# Substitutions in a minibinder for a phosphohistidine phosphatase

The target is a phosphohistidine phosphatase from Lentisphaera.

Target sequence: MLELIILRHAHAGEALTDFDRPLRGKGREEALQVGKVFEEKNIFPDYALVSPAARTIETYDLASQNWPNCPIVQPRSIYNGSLNSLLEALSEIPEGVQRAIIVAHNPGVSFLAEELNQAHDYLGFSPADWCYMSLNIEKWEDIHPTCATVISYA

Starting binder sequence: MPTFEEIRKKLSDELLKDVENVHYFGEDNEDEGYKLFKELTRESEYHSFEVKGRLYLAIVKNGKLYVFLDQ

The predicted pose of the binder on its target:
Amino acid sequence: MLELIILRHAHAGEALTDFDRPLRGKGREEALQVGKVFEEKNIFPDYALVSPAARTIETYDLASQNWPNCPIVQPRSIYNGSLNSLLEALSEIPEGVQRAIIVAHNPGVSFLAEELNQAHDYLGFSPADWCYMSLNIEKWEDIHPTCATVISYA
Amino acid sequence: MPTFEEIRKKLSDELLKDVENVHYFGEDNEDEGYKLFKELTRESEYHSFEVKGRLYLAIVKNGKLYVFLDQ
């Protein structure tokens, strides 16, 4: 079984473009708190897909500051990407990765969680919300609808 | 949320010519917006556009324009 953490970026401020919008102070505090939650659980990703937007990069950087390092990729396709774009990015995760994190945006993260969850329950994501799932697959390329069970979320 | 005039500058006049009402979904009604967006995209295509540093998704159906803040 593989594992996935889905994380929506924390509260963002304003900028000249959407891509460059930074976190606000509230959002920075939220990102730090997400990091502490996973530290307390002793659950860390060994691969990260982070949307290249400023707010998602900053969310990951703050959350992961005390986590073990891992490879990070920033596919442009997951910046406000569709459900299919998110699934494609996840399917490209290298063999050998056991626990991945994806840091992205709504509505995509909400669609992704609902699609993967075997219960198909709606899990609304507020900024900095996360969902931790086990995937009933052996390879990331085999990711498919209803392959996941939610372990926890907040 | 963007004004109708700002939306018209980003989308085509042909797409918007019969629009009578605009419905906005932002931070305060995001979950309602998500559910409606998913429902509407079963029957209609959506369009994305950016105004004043914010990204939006738009669906036109039956003379109504639905605008969703994308975050």

Every structure here is computed, and every verdict on binding is a prediction drawn from a modelled interface, not a measurement.

## The strands, helix and tail

Step 1. Does E50D + Q71M make the binder–target association less stable?

Result: Yes, the predicted association is less stable. In the starting design, the binder's strand residue Glu50 hydrogen bonds to the backbone of target Asp18, while its C-terminal Gln71 makes backbone hydrogen bonds to target His9 and Asn106. The variant cannot be placed reliably on the target. Aspartate has less reach and methionine lacks a polar tip, but either could be responsible. The starting design remains the current lead.

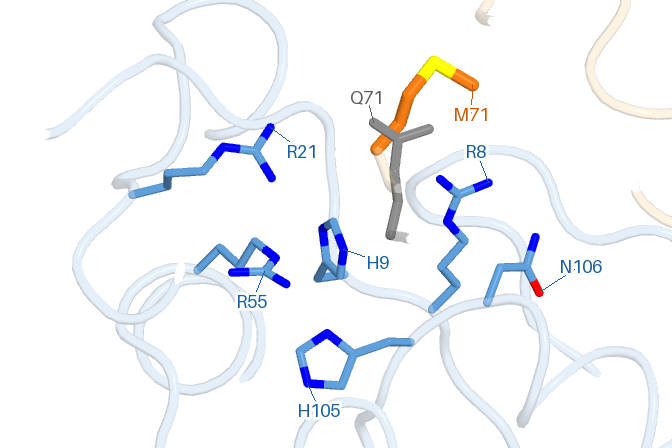
Q71M is shown with the old side chain in gray, the new one in orange, and target residues including Arg8, His9 and Asn106 in blue. Only one of the repeated predictions is pictured each time, with dashes for its possible hydrogen bonds; the text counts only contacts that most of the models share.

Step 2. Can you tell me if R54K compromises binding?

Result: Yes, predicted binding is severely compromised. Arg54, on the binder's third strand, forms a salt bridge with target Glu14 and rests against target Arg21 despite their like charges. Lysine keeps the charge, yet gives no dependable model of the complex. Arginine's flat guanidinium group can stack with another arginine, which may be what lysine fails to reproduce. Arg54 stays.

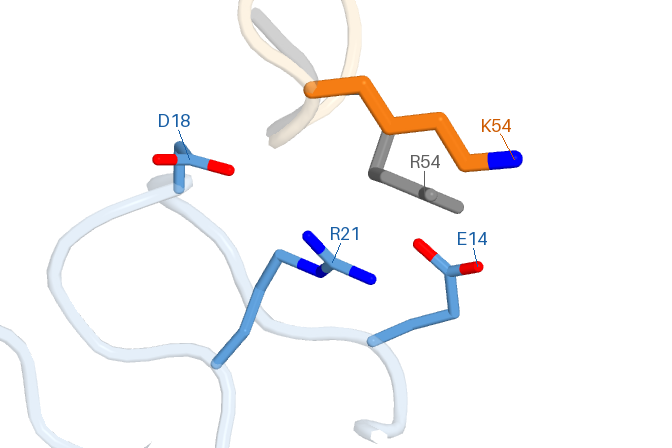
R54K is shown beside target Glu14, Asp18 and Arg21.

Step 3. F37L + E50N: keep or toss, binding-wise?

Result: Toss; predicted binding is much worse. Phe37, on the binder's third helix, lies against target Phe111, and leucine removes that aromatic pairing. Asparagine shortens and neutralizes the binder side chain that reached the backbone of target Asp18. The variant's position is uncertain, and the two effects cannot be separated.

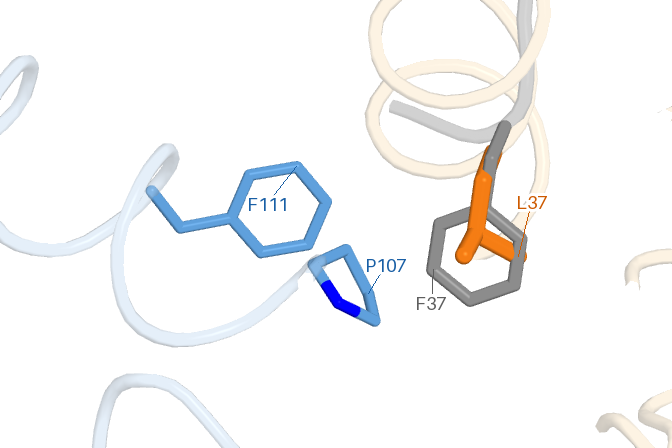
F37L is shown with target Pro107 and Phe111.

Step 4. Could you say whether Q71F is a favourable change for binding the target?

Result: No, it is predicted to be unfavourable. The binder's Gln71 bonds to target His9 and Asn106 through its backbone, which phenylalanine could in principle also do, but no trustworthy arrangement emerges. A nonpolar ring probably suits this polar, arginine-rich site poorly. The current lead is unchanged.

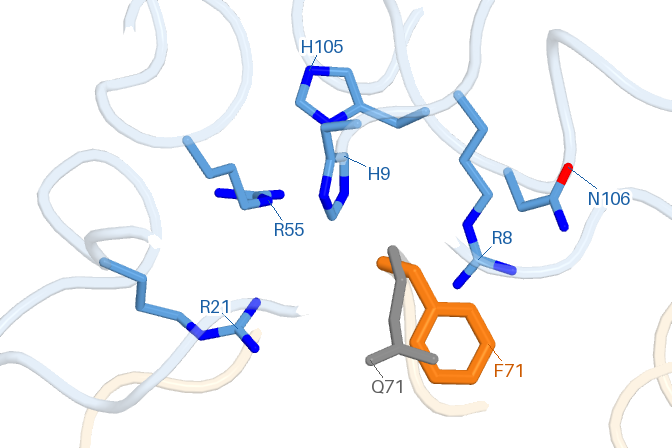
Q71F is shown among target Arg8, His9, Arg21, Arg55, His105 and Asn106.

Step 5. Does L55F make the association less stable?

Result: Yes, it is predicted to be far less stable. Leu55, on the binder's third strand, nestles against target Asp18 and Asn80. With phenylalanine, the complex cannot be modelled convincingly. The larger, rigid ring may crowd a space that leucine fits, so Leu55 stays.

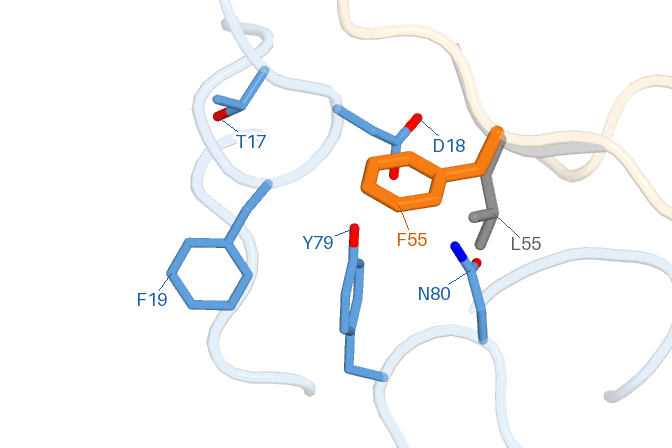
L55F, laid onto the earlier design's pose, is shown near target Asp18, Tyr79 and Asn80.

## Around the target's Asn80 and Arg8

Step 6. Does R42K + D70N compromise binding?

Result: It doesn't; it strengthens predicted binding greatly. Position 42, on the binder's third helix, makes no lasting target contact as either residue. In the binder's tail, Asn70 touches target Asn80 just as Asp70 did, and the neighbouring Gln71 shifts a backbone hydrogen bond from target His9 to Arg8. Removing a charge may help the tail settle, but these small changes do not explain so large a gain, and neither substitution can take the credit alone. Both enter the current lead.

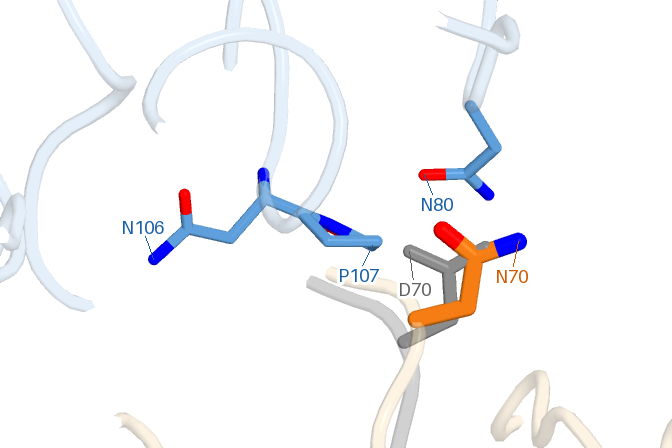
D70N is shown with target Asn80, Asn106 and Pro107.

Step 7. Should we keep or toss N70H?

Result: Toss; predicted binding worsens. Where the binder's Asn70 touched target Asn80, histidine also reaches target Tyr79 and His105 and hydrogen bonds to the Tyr79 backbone. Meanwhile, binder Leu55 loses contact with Asn80. The imidazole may gain its partners at a neighbour's expense, a reminder that a wider set of contacts need not make a better interface.

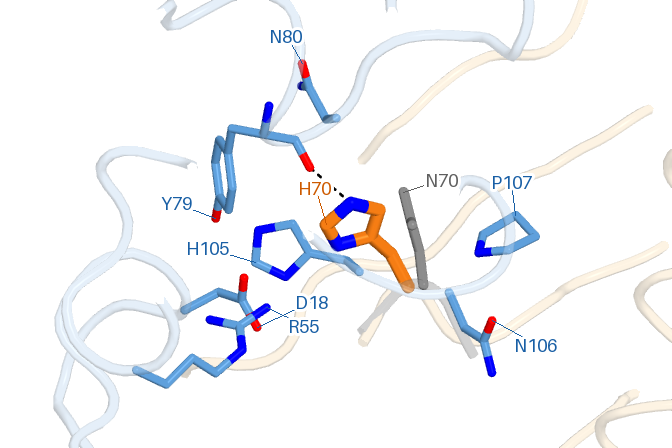
N70H is shown with target residues including Tyr79, Asn80 and His105.

Step 8. Is E30Q + N70S a favourable change for binding?

Result: No, it is predicted to be strongly unfavourable. Glu30, on the binder's third helix, forms a salt bridge with target Arg8, whereas neutral glutamine only grazes target Arg8, Asn106 and Phe125. Binder Ser70 trades asparagine's contact for hydrogen bonds to target Asn80 and the Asn106 backbone. The lost charge pair is a plausible cause, though this step does not isolate it. Neither substitution is kept.

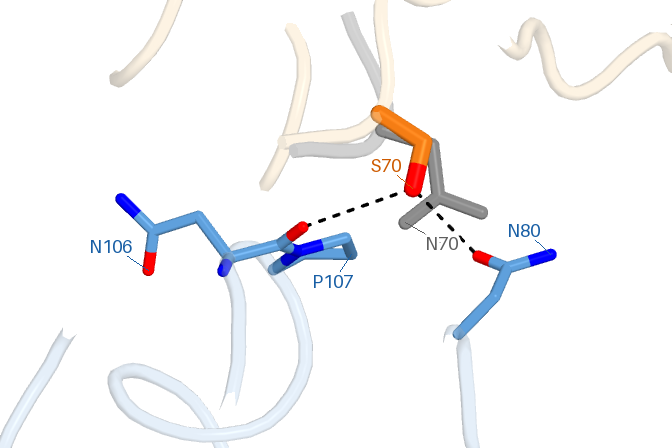
N70S is shown with target Asn80, Asn106 and Pro107.

## The third helix and the C-terminal residue

Step 9. Does K35E make the association less stable?

Result: Yes, the computed association is far less stable. The binder's helical Lys35 lies against target Tyr122, which glutamate hardly reaches. Binder Asp31 also stops resting on that ring, Tyr34 moves from target Asn106 toward Ser110 and Glu114, and Gln71 loses its bond to target Arg8. Binder Glu30 gains a hydrogen bond to Asn106, evidently too little to compensate. Lysine's long chain and positive charge probably help seat the helix against Tyr122, and it stays.

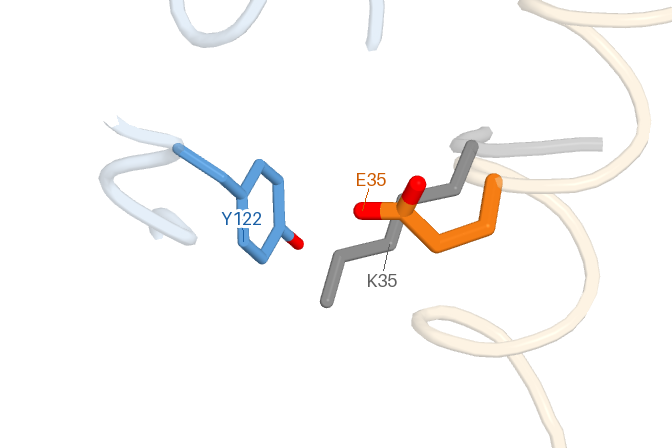
K35E is shown beside target Tyr122.

Step 10. Can you tell me if E30H compromises binding?

Result: Yes, binding is predicted to suffer badly. Histidine cannot supply the negative charge with which the binder's Glu30 pairs with target Arg8, and the variant finds no reliable placement. This substitution comes alone, so it strengthens the case that position 30 needs its carboxylate.

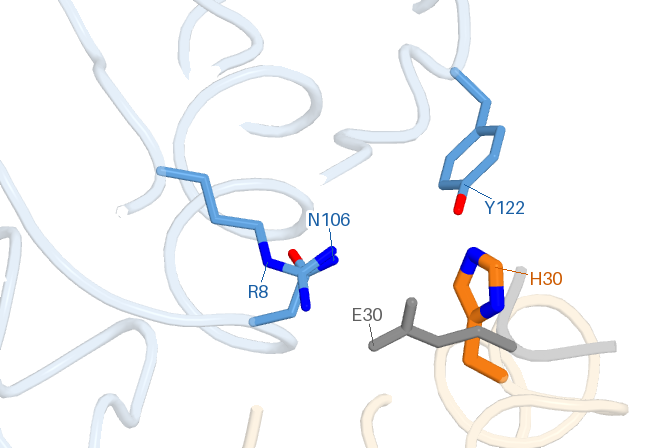
E30H is shown near target Arg8, Asn106 and Tyr122.

Step 11. Q71E: keep or toss?

Result: Keep; predicted binding improves. Glutamate preserves the backbone hydrogen bonds that the binder's Gln71 made to target Arg8 and Asn106. It adds salt bridges with target Arg8 and Arg21 and a contact with His9, while binder Glu30 gains a hydrogen bond to Asn106. The two side chains are nearly the same shape, so the benefit most likely comes from placing negative charge in a basic pocket. Glu71 joins the current lead.

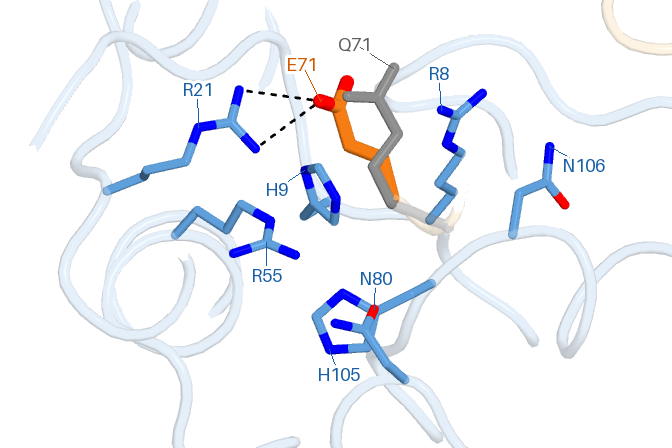
Q71E is shown with target residues including Arg8, His9, Arg21 and Asn106.

Step 12. Would you call K38Y favourable for binding?

Result: No, the prediction is strongly unfavourable. Lys38, on the binder's third helix, lies along target Phe111 and forms a salt bridge with Glu114. Tyrosine touches both, reaches target Leu83 and hydrogen bonds to Glu115. Binder Lys35 and Lys42 now pair with target Glu114 and Glu115 respectively, and binder Tyr46 meets target Gly81.

However, the salt bridge from binder Glu30 to target Arg8 breaks, and target Tyr122 loses its hydrogen bond from Asp31 and its contact with Lys35. The ring appears to pull the helix away from anchors that matter more than the new ones. Lys38 stays.

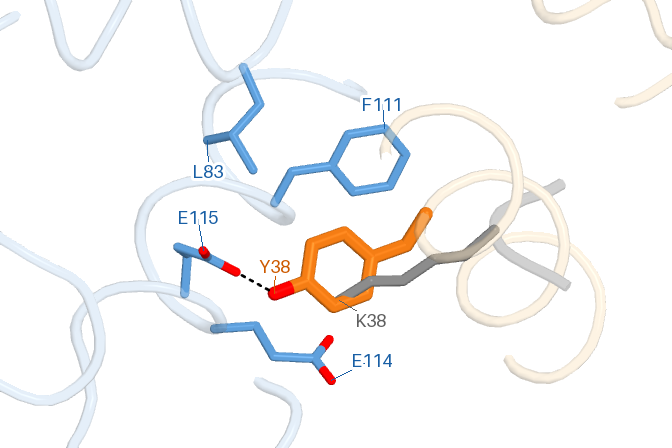
K38Y is shown with target Leu83, Phe111, Glu114 and Glu115.

## The end of the fourth strand and the tail

Step 13. Does E71Y make the association less stable?

Result: Yes, predicted stability falls sharply. The binder's Glu71 engages target Arg8, His9, Arg21 and Asn106, whereas tyrosine merely brushes target Arg55 and Asn106. The backbone hydrogen bonds vanish along with the salt bridges. As with phenylalanine earlier, a bulky neutral ring seems unable to settle into this pocket, so Glu71 stays.

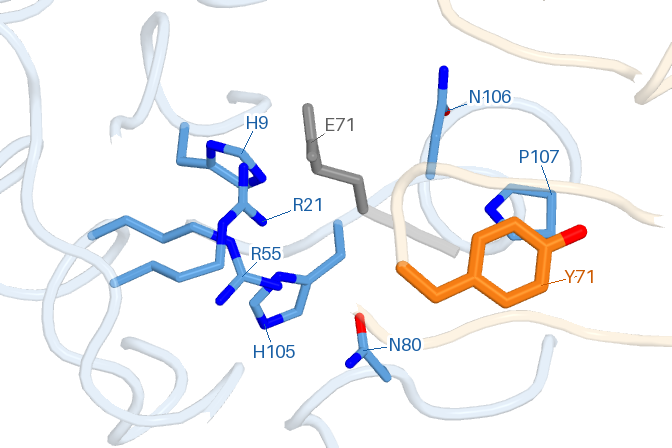
E71Y is shown with target residues including His9, Arg21, Arg55 and Asn106.

Step 14. Does L69Y compromise binding?

Result: Yes, predicted binding weakens. On the binder's fourth strand, both leucine and tyrosine make only glancing contact with target Asn106 and Pro107. Binder Glu30 loses its hydrogen bond to Asn106, but the contacts offer no clear explanation. Leu69 is retained.

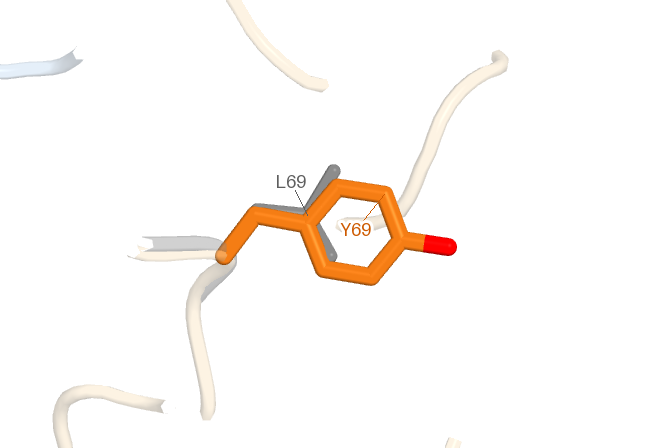
L69Y is shown with no target residue close enough to be drawn.

Step 15. Do we keep or toss N70Y?

Result: Keep; binding improves in the prediction. The binder's tyrosine extends asparagine's contact with target Asn80 to Tyr79 and His105, and hydrogen bonds to the Asn80 backbone. Binder Ser48 gains a hydrogen bond to Asn80, and Glu50 settles against target Thr17 and Asp18, although Glu30 gives up its bond to target Asn106.

Histidine reached the same neighbours and fared worse, so a ring alone is not enough. Tyrosine bonds to a different part of the backbone and preserves binder Leu55's contact with Asn80, which may account for the difference, though histidine was tried before Glu71 was present. Tyr70 enters the current lead.

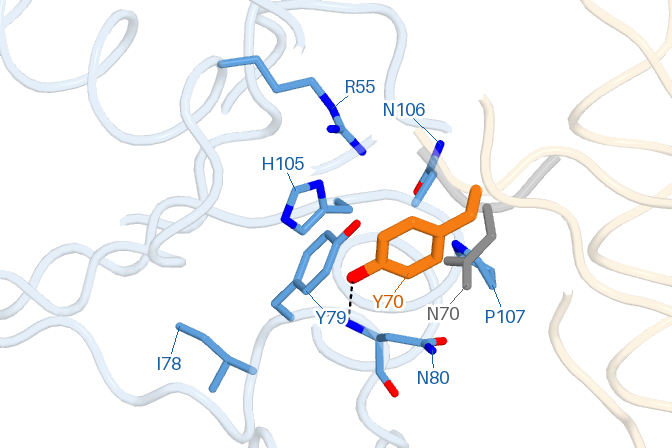
N70Y is shown with target residues including Tyr79, Asn80 and His105.

## The contacts with the target's Arg8 to Arg21 stretch

Step 16. Could you say whether R54L favours binding?

Result: No, it is predicted to be unfavourable. Leucine keeps the binder's contact with target Arg21 and removes the like-charge pairing, but forfeits the salt bridge to target Glu14. Binder Tyr70 gains a contact with target Pro107 without making up the loss. Since lysine also fared poorly, position 54 seems to need arginine's combination of charge and shape.

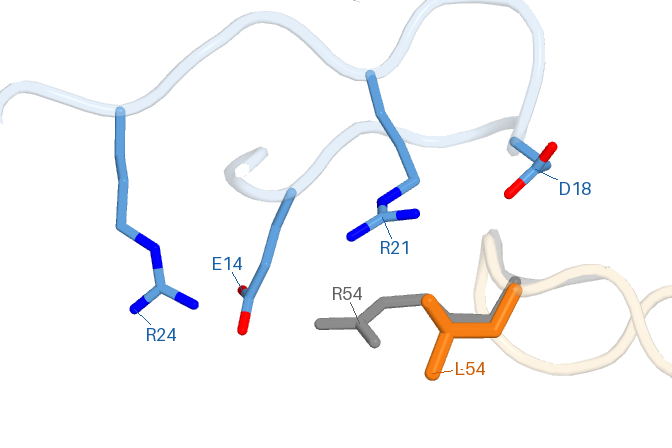
R54L is shown with target Glu14, Asp18, Arg21 and Arg24.

Step 17. Does E50A make the association less stable?

Result: Yes, the modelled association is less stable. The binder's Glu50 rests against target Thr17 and Asp18 and hydrogen bonds to the Asp18 backbone, while alanine holds no lasting contact. Binder Ser48 and Leu55 also lose their hold on target Asn80. Glutamate's reach probably steadies this whole edge, consistent with the earlier paired substitutions that shortened it. Glu50 stays.

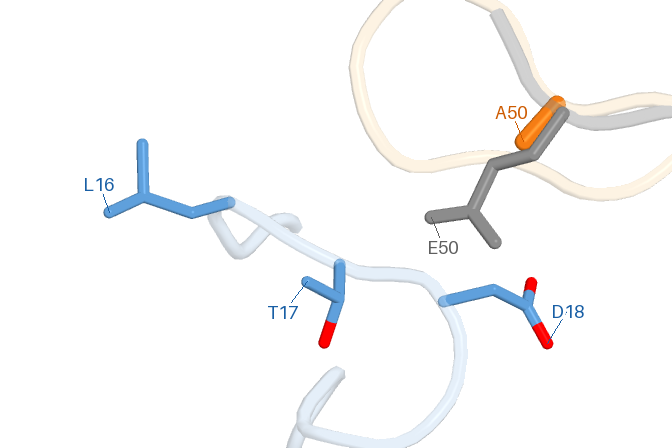
E50A is shown beside target Leu16, Thr17 and Asp18.

Step 18. Can you tell me if E30Y compromises binding?

Result: Yes, predicted binding is heavily compromised. The binder's new tyrosine gives up the salt bridge with target Arg8 and leans on target Asn106 and Pro107. Binder Tyr34 leaves those residues for target Ser110 and Glu114, and binder Lys35 loses target Tyr122. The ring seems to displace its neighbour as well as removing a useful charge. The current lead stands.

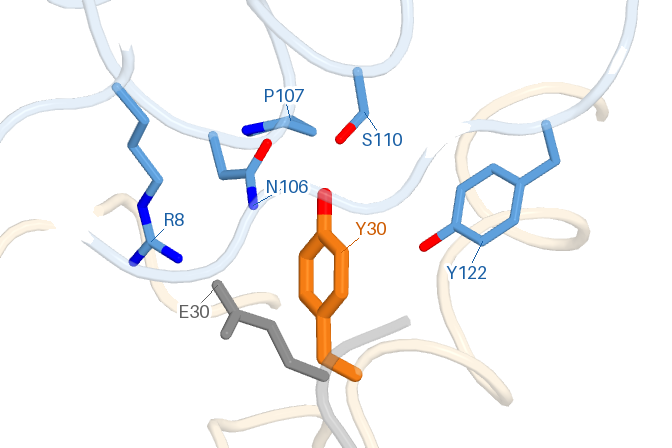
E30Y is shown with target Arg8, Asn106, Pro107, Ser110 and Tyr122.

## The whole interface

The best design is the one from step 15, carrying R42K + D70Y + Q71E. Its predicted binding is far better than that of the starting design, and its interface is modelled with confidence.

Final binder sequence: MPTFEEIRKKLSDELLKDVENVHYFGEDNEDEGYKLFKELTKESEYHSFEVKGRLYLAIVKNGKLYVFLYE

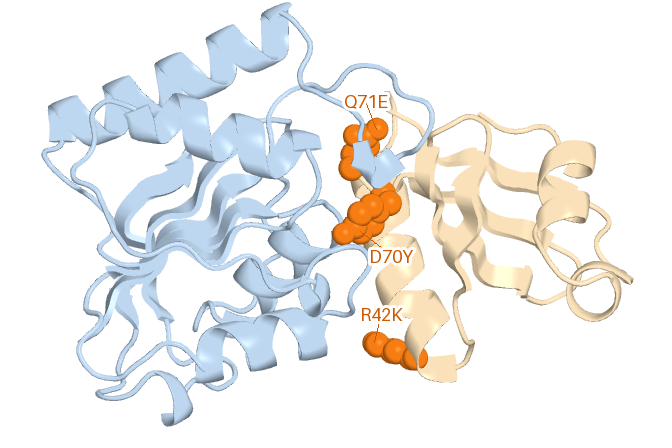
The final complex is shown with the target in pale blue, the binder in pale orange, and the side chains that differ from the start as orange spheres.

The predictions favour acidic side chains facing the target's basic pocket: binder Glu30 pairs with target Arg8, and Glu71 pairs with target Arg21 while its backbone bonds to Arg8, His9 and Asn106. Next door, they favour tyrosine at binder position 70, against target Tyr79, Asn80 and His105.

Along the helix, they favour lysine at binder position 35, against target Tyr122, and at 38, against target Phe111 and Glu114. Binder Asp31, Tyr34 and Phe37 complete this face, though none was varied alone, and Lys42 has no demonstrated role of its own. On the strands, they favour Glu50 reaching the target's Asp18 backbone, Arg54 meeting target Glu14 and Arg21, and a compact Leu55 against target Asp18 and Asn80.

They argue against removing the charge at binder positions 30, 54 or 71, reversing it at 35, trimming Glu50, or introducing aromatic rings at 30, 38, 55, 69 or 71. In these models, new contacts tend to help when the main existing anchors stay in place.